User: The target is a carrier domain-containing protein from Microbacteriaceae, and the binder is a minibinder of 82 residues.

Target sequence: MEKDALLELVAEILEVEEASATETLEAQGWDSLANLAFIAEIDERLGVQIDADELAKAVTVDDLQALITAQS

Starting binder sequence: SMAQRKAAVLQGMLITVVLYFLKNPLPVPELEKVVEQLEDILEGMEEILAGETEEGFRHALERYIKFTKRVIEVAKRRAAAQ

Predicted complex (target, then binder):
Amino acid sequence: MEKDALLELVAEILEVEEASATETLEAQGWDSLANLAFIAEIDERLGVQIDADELAKAVTVDDLQALITAQS
Amino acid sequence: SMAQRKAAVLQGMLITVVLYFLKNPLPVPELEKVVEQLEDILEGMEEILAGETEEGFRHALERYIKFTKRVIEVAKRRAAAQ
């Protein structure tokens, strides 16, 4: 998934106008519900099965992008 | 409170149903059961929201309601695509 598209998805999940690629997910309000929403959306959009334990380790949007690539 | 306990039960049920939905390729009859379960959960959450005025609790519940509606939409679309 392209980084710009991923940033738009993260902004949607967080309910903000623009997500930051440099701030942590947690600092932007990312929580356990956001994890579920992310897993659901990546499955829906890409057919990729995101492992919840690996997702729990993600700190930034770059980590989310790497996780999508790794589990593709 | 009683409302907070009910919301916690519904949130736990939501997590269980969503994880089941996400980890299993489901045939149409099972997708329809998932939709029914999610619609029941949604109705319960909306009933609680209608009776609550505390903004922090309302906001948290509204986030769960929005997510539940999204998963229902996805599940219905998958059922229609089969």

What is the site like?

Advisor: It is mostly helical. The target's Leu33, Leu36, Ala37, Ile39 and Ala40 form a nonpolar patch, with Glu15 and Asp31 in nearby loops and Glu41, Asp43 and Glu44 further along the helix. All structures and binding outcomes here come from predictions, not measurements. Each mutant is compared with the reference, the best design so far, which is initially the starting binder.

User: In the binder's third helix, Arg70 forms a salt bridge with target Glu41 and lies near the like-charged target Arg45. What does changing arginine 70 to histidine do?

Advisor: The mutant is expected to bind about as well. His70 only grazes target Glu41 and Glu44, and binder Val74 and Arg78 lose touch with Glu44. The bridge to Glu41 seems dispensable, at least with histidine here.

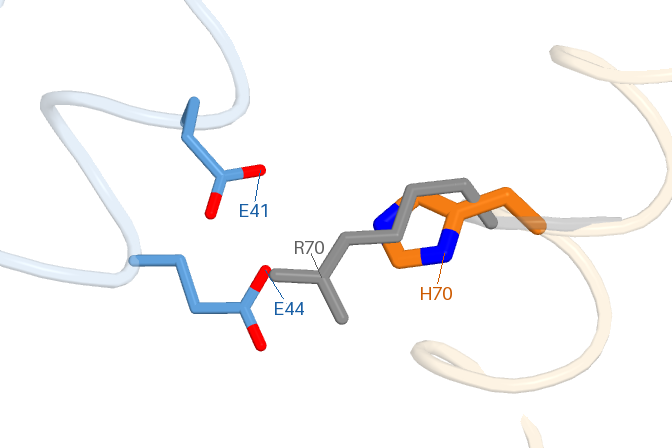
Arginine 70 to histidine, with the old side chain in gray, the new one in orange and target Glu41 and Glu44 in blue. Dashes in these pictures mark polar contacts in a single prediction; only those that persist from model to model count as bonds in the text.

User: Binder Arg63, on the same helix, pairs with target Asp31 and rests against target Leu33. What about arginine 63 to lysine?

Advisor: This is expected to be a weaker binder. Lys63 loses the bridge and merely brushes target Leu14, Glu15 and Leu33. Positive charge alone appears insufficient, so arginine's reach and flat, branched tip probably matter.

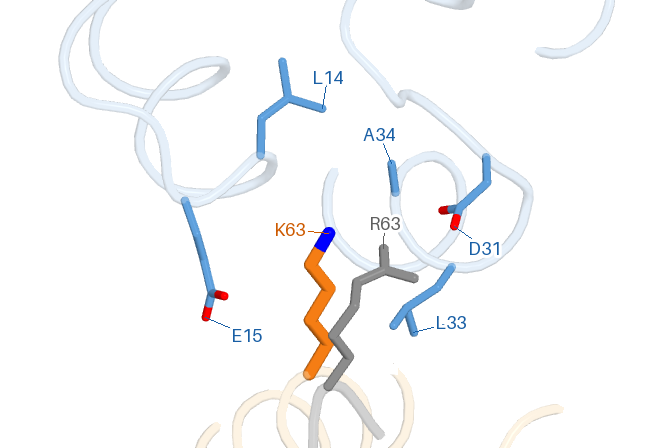
Arginine 63 to lysine, with target Leu14, Glu15, Asp31 and Leu33.

User: Binder Lys66, also on the third helix, makes a salt bridge with target Glu15. How does lysine 66 to alanine fare?

Advisor: A weaker binder is expected. Ala66 has no lasting target contact. Binder Leu19 picks up target Ile39, but binder Val74 and Arg77 let go of target Glu44. Losing the charge pair with Glu15 is a likely cause.

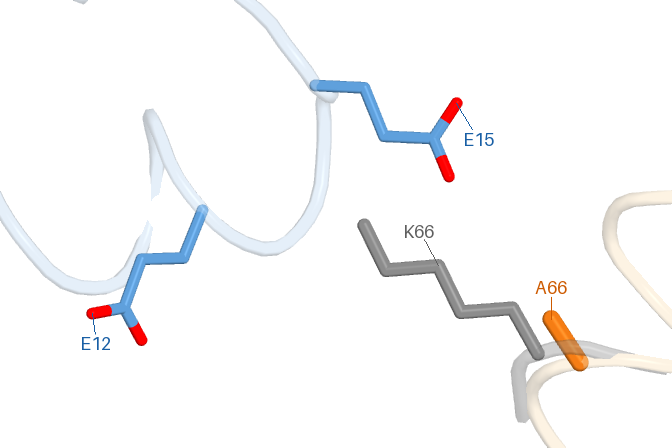
Lysine 66 to alanine, beside target Glu12 and Glu15.

User: Back at the partner of target Glu41, what about arginine 70 to lysine?

Advisor: Predicted binding is essentially unchanged, so the reference stays. Lys70 keeps the bridge, though binder Val74 slips off target Glu44. Lysine can apparently stand in for arginine here.

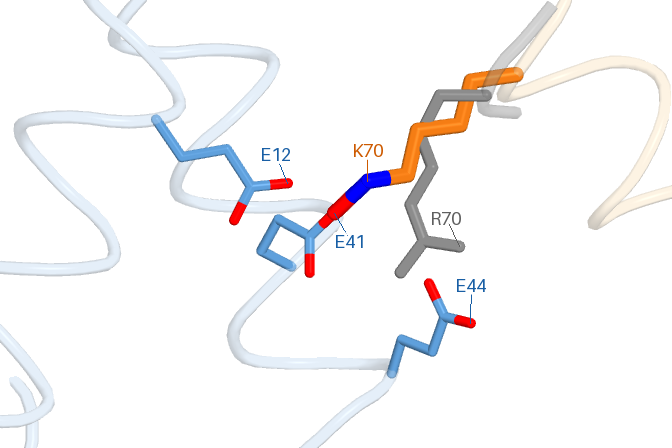
Arginine 70 to lysine, with target Glu12, Glu41 and Glu44.

User: Tyr20, in the binder's first helix, has no consistent contact with the target. What comes of tyrosine 20 to aspartate?

Advisor: It is expected to be a comparable binder. Asp20 does not engage the target either, which may explain why such different chemistry is tolerated.

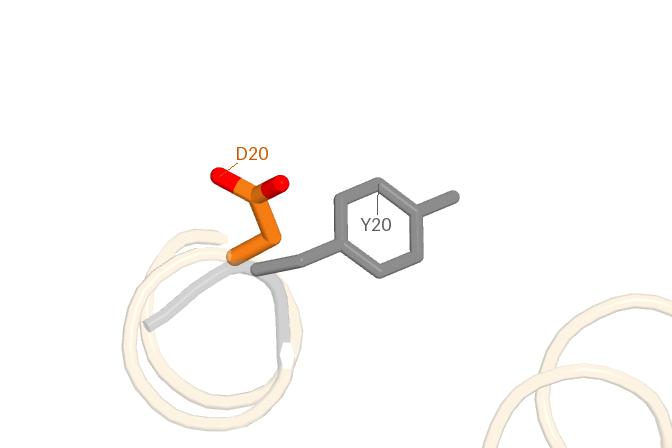
Tyrosine 20 to aspartate, with no target residue near enough to draw.

User: And arginine 70 to aspartate, reversing the charge that pairs with target Glu41?

Advisor: That mutant is expected to be a weaker binder. Asp70 finds no stable partner, binder Lys66 loses target Glu15, and binder Val74 loses target Glu44. The acidic surface plausibly repels another carboxylate.

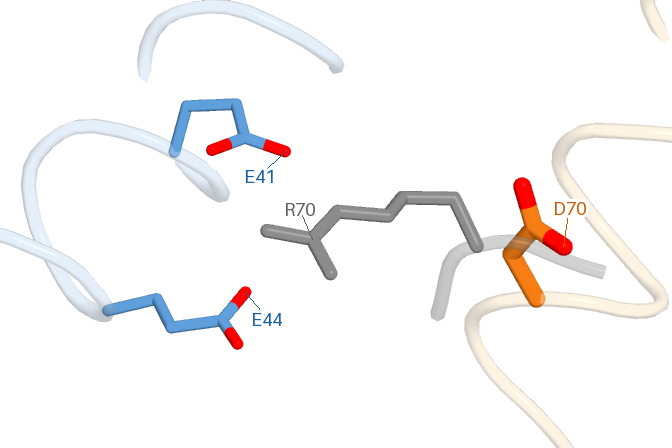
Arginine 70 to aspartate, with target Glu41 and Glu44.

User: What does arginine 63 to tyrosine do, where the binder meets target Asp31 and Leu33?

Advisor: It is expected to be a far weaker binder. The mutant cannot be placed reliably on the target, so its contacts are unknown. Presumably a neutral ring cannot replace the charge pair with Asp31.

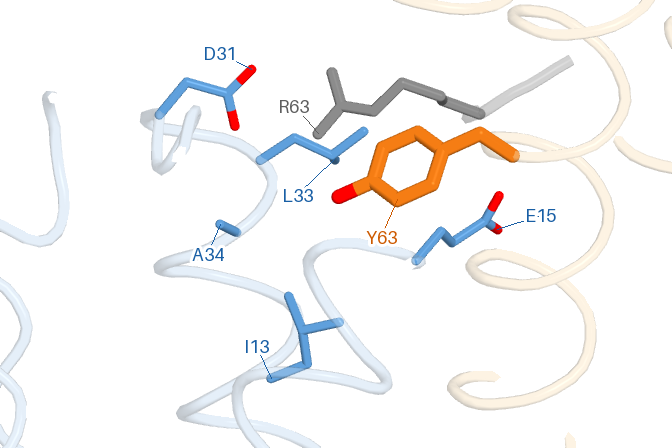
Arginine 63 to tyrosine, with target Glu15, Asp31 and Leu33.

User: Phe67, in the binder's third helix, lies against target Leu33, Leu36 and Ala37. What about phenylalanine 67 to aspartate?

Advisor: A much weaker binder is expected, and no trustworthy bound arrangement emerges. The replacement puts a small, charged group where a large ring covers the nonpolar patch, which probably sacrifices packing.

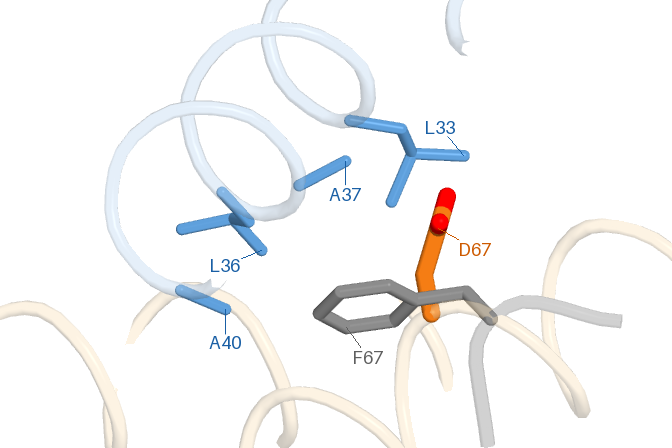
Phenylalanine 67 to aspartate, with target Leu33, Leu36, Ala37 and Ala40.

User: How about arginine 70 to asparagine, again at the bridge to target Glu41?

Advisor: This one is expected to be a weaker binder. Asn70 holds no target residue, and binder Arg78 loses its bridge to target Glu44. Asparagine may be too short, since histidine also lacks the Glu41 bridge but still grazes the target and is tolerated.

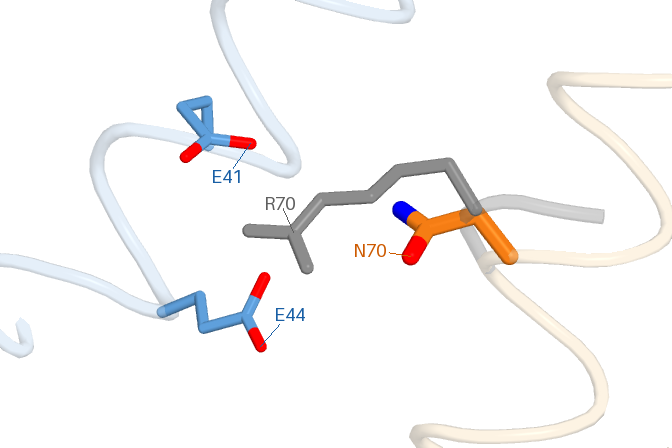
Arginine 70 to asparagine, with target Glu41 and Glu44.

User: Binder Arg77, late in the third helix, forms a salt bridge with target Glu44. What follows from arginine 77 to isoleucine?

Advisor: The expectation is a weaker binder. Ile77 does not engage the target, and although binder Arg70 now pairs with Glu44, binder Val74 and Arg78 lose it. The new bridge apparently does not make up for the losses.

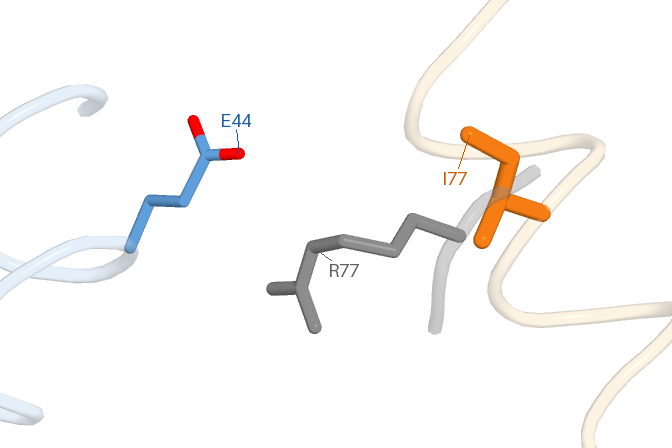
Arginine 77 to isoleucine, with target Glu44.

User: What about lysine 66 to asparagine, at the salt bridge with target Glu15?

Advisor: It is expected to be a weaker binder. Asn66 makes no persistent contact, and the other contacts hold. Together with alanine, this suggests the position needs length, positive charge or both.

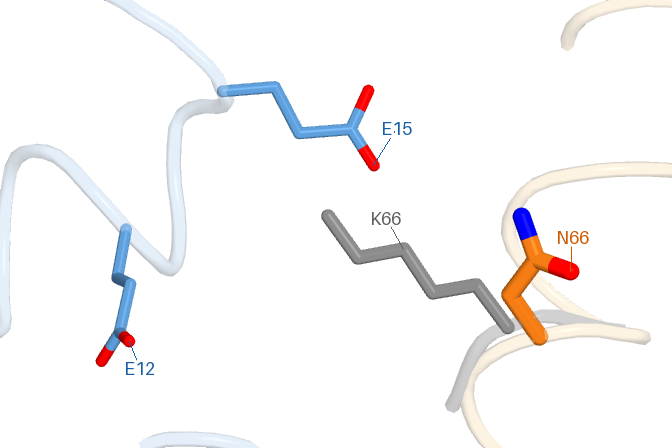
Lysine 66 to asparagine, with target Glu12 and Glu15.

User: And arginine 63 to leucine, at the contact with target Asp31 and Leu33?

Advisor: A far weaker binder is expected, with no dependable placement on the target. Leucine could in principle suit Leu33, but it offers Asp31 nothing, which is the likely problem.

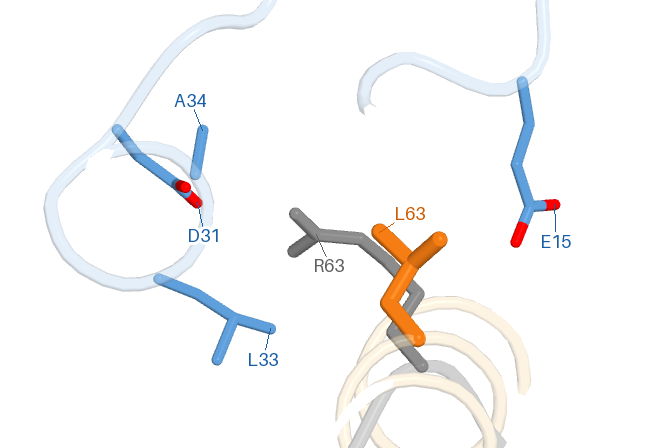
Arginine 63 to leucine, with target Glu15, Asp31 and Leu33.

User: What happens with arginine 77 to glutamate, at the bridge to target Glu44?

Advisor: The mutant is expected to be a weaker binder. Glu77 has no lasting partner, and binder Val74 and Arg78 lose Glu44, while binder Leu19 gains target Ile39. Repulsion may contribute, but isoleucine suggests that losing the arginine is enough.

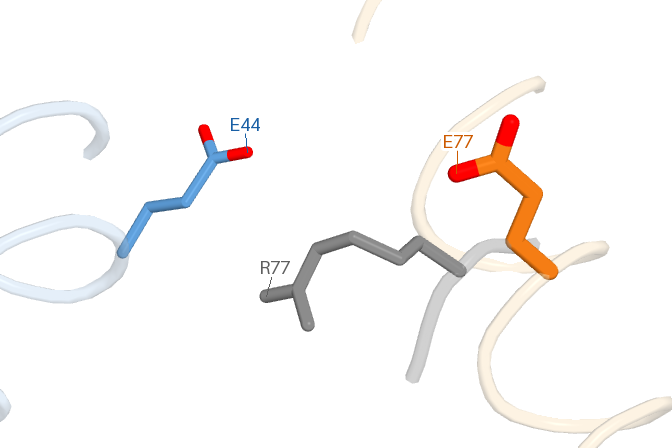
Arginine 77 to glutamate, with target Glu44.

User: And arginine 77 to tryptophan, at that same bridge?

Advisor: Again, a weaker binder is expected. Trp77 does not settle against the target. Binder Leu19 gains target Ile39, but binder Val74 loses target Glu44, and binder Arg78 loses both target Asp43 and Glu44. Bulk seems no substitute for the charge pair.

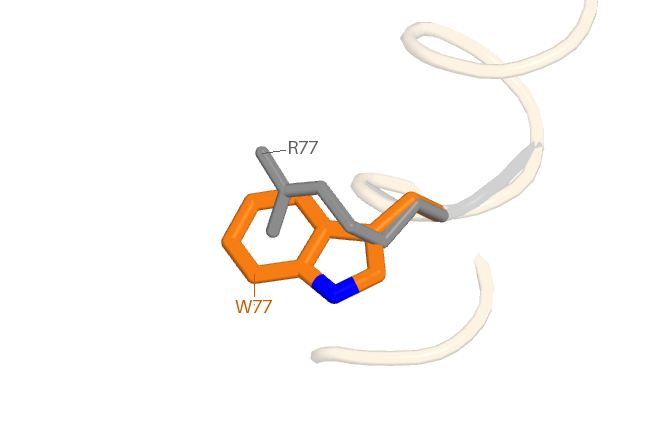
Arginine 77 to tryptophan, with the old binder overlaid on the new pose and no target residue near enough to draw.

User: Lys23, in the binder's first helix, makes no sustained target contact. What does lysine 23 to asparagine do?

Advisor: This is expected to be a stronger binder, and it becomes the reference, carrying Asn23 forward. Asn23 has no regular partner on the target either, so the contacts do not explain the gain.

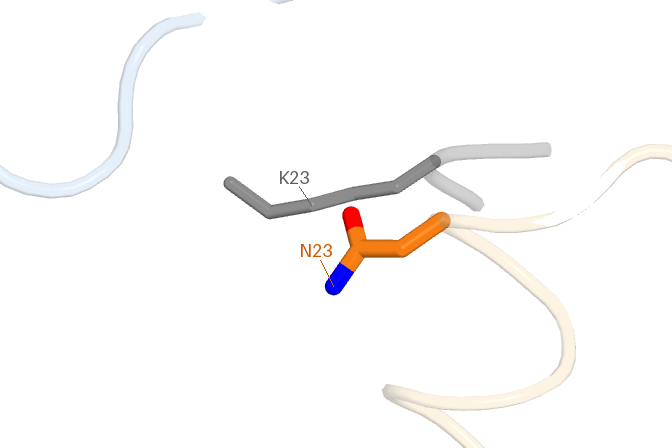
Lysine 23 to asparagine, with no target residue close enough to show.

User: On that reference, what about arginine 63 to methionine, where the arginine meets target Asp31 and Leu33?

Advisor: It is expected to be a much weaker binder. Met63 only skims those residues. Binder Arg70 gains a bridge to target Glu12, but binder Lys66 loses a hydrogen bond to the Glu12 backbone, and binder Leu19 comes off target Leu36. A long side chain without arginine's charged tip appears inadequate.

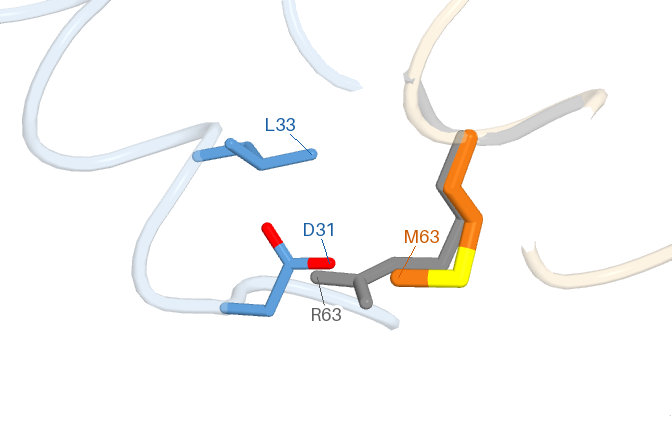
Arginine 63 to methionine, with target Asp31 and Leu33 and the old binder overlaid on the new pose.

User: How does phenylalanine 67 to methionine fare, where the ring covers target Leu33, Leu36 and Ala37?

Advisor: A far weaker binder is expected, and its position on the target is uncertain. Since nonpolar methionine fares badly, as aspartate does, the ring's size and flat shape probably matter beyond simple hydrophobicity.

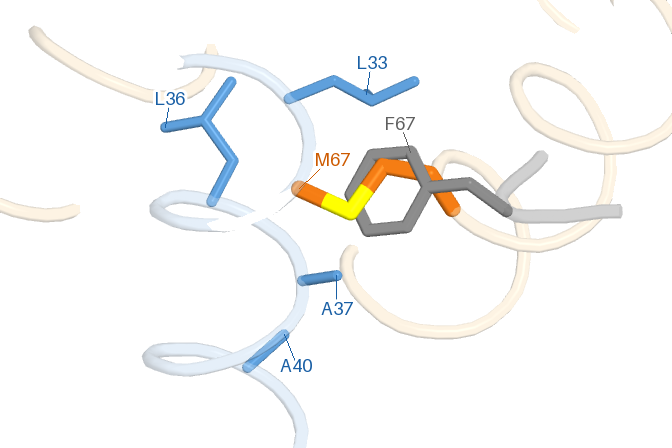
Phenylalanine 67 to methionine, with target Leu33, Leu36, Ala37 and Ala40.

User: In the reference, Leu22 of the binder's first helix touches target Ala40. What about leucine 22 to tyrosine?

Advisor: The mutant is expected to be a stronger binder, so Tyr22 joins Asn23 in the reference. The ring lies across target Ile39, Ala40 and Asp43. Binder Leu19 gains target Ala52 and binder Phe67 gains Ala40, while binder Lys66 loses its hydrogen bond to the backbone of target Glu12 and its packing against target Glu15. Broader coverage of the patch plausibly outweighs those losses.

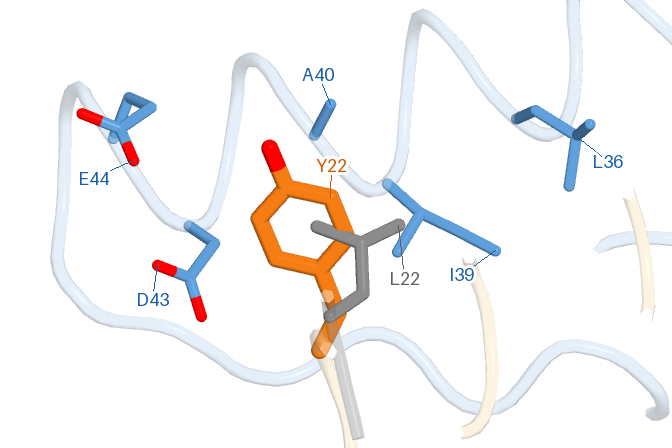
Leucine 22 to tyrosine, with target Leu36, Ile39, Ala40, Asp43 and Glu44.

User: Binder Ile15, also in the first helix, sits against target Leu36. What does isoleucine 15 to alanine do?

Advisor: A stronger binder is expected, and Ala15 is kept in the reference. It still touches Leu36, so the contacts give no clear reason. The smaller side chain may ease crowding, or alanine may favor the helix.

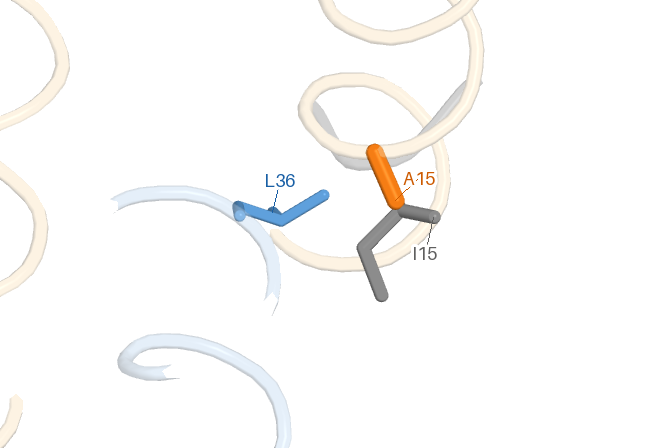
Isoleucine 15 to alanine, with target Leu36.

User: Which design is best overall?

Advisor: The one combining lysine 23 to asparagine, leucine 22 to tyrosine and isoleucine 15 to alanine. It is expected to be a far stronger binder than the start, and its interface is predicted with confidence.

Final sequence: SMAQRKAAVLQGMLATVVLYFYNNPLPVPELEKVVEQLEDILEGMEEILAGETEEGFRHALERYIKFTKRVIEVAKRRAAAQ

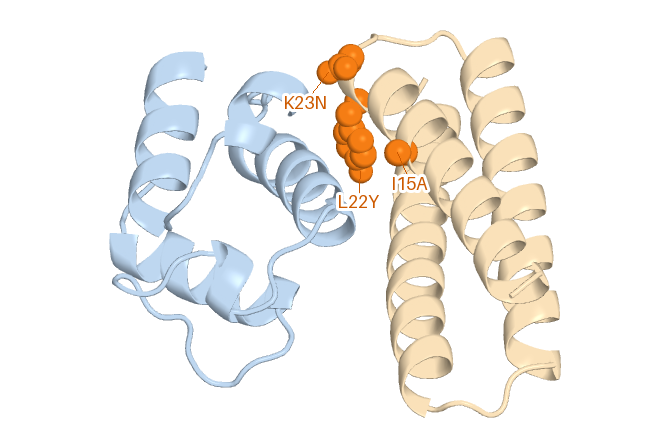
The whole final complex, with the target in pale blue, the binder in pale orange and side chains that differ from the start as orange spheres.

User: What does this target want from a binder?

Advisor: The predictions favor a closely fitted nonpolar center flanked by positive charges. In the center, binder Phe67 covers target Leu33, Leu36, Ala37 and Ala40. Binder Tyr22 extends the cover to target Ile39 and Asp43 and makes a backbone hydrogen bond with target Gln49. A small residue at binder position 15 suits target Leu36. Binder Leu19 and Tyr64 add packing, though no mutant tests them.

Around that center, the predictions favor binder Arg63 for target Asp31, binder Lys66 for target Glu15 and binder Arg77 for target Glu44. Binder Arg78, also untested, pairs with target Asp43. Binder position 70, facing target Glu41, accepts arginine, lysine or histidine. Outside the direct contacts, binder position 20 tolerates aspartate, and asparagine is preferred to lysine at 23 for unclear reasons.

Above all, the predictions argue against replacing binder Arg63 or Phe67, even with residues that keep the charge or the nonpolar character. They also disfavor giving up the long, positive side chains at 66 and 77, or putting aspartate or asparagine at 70.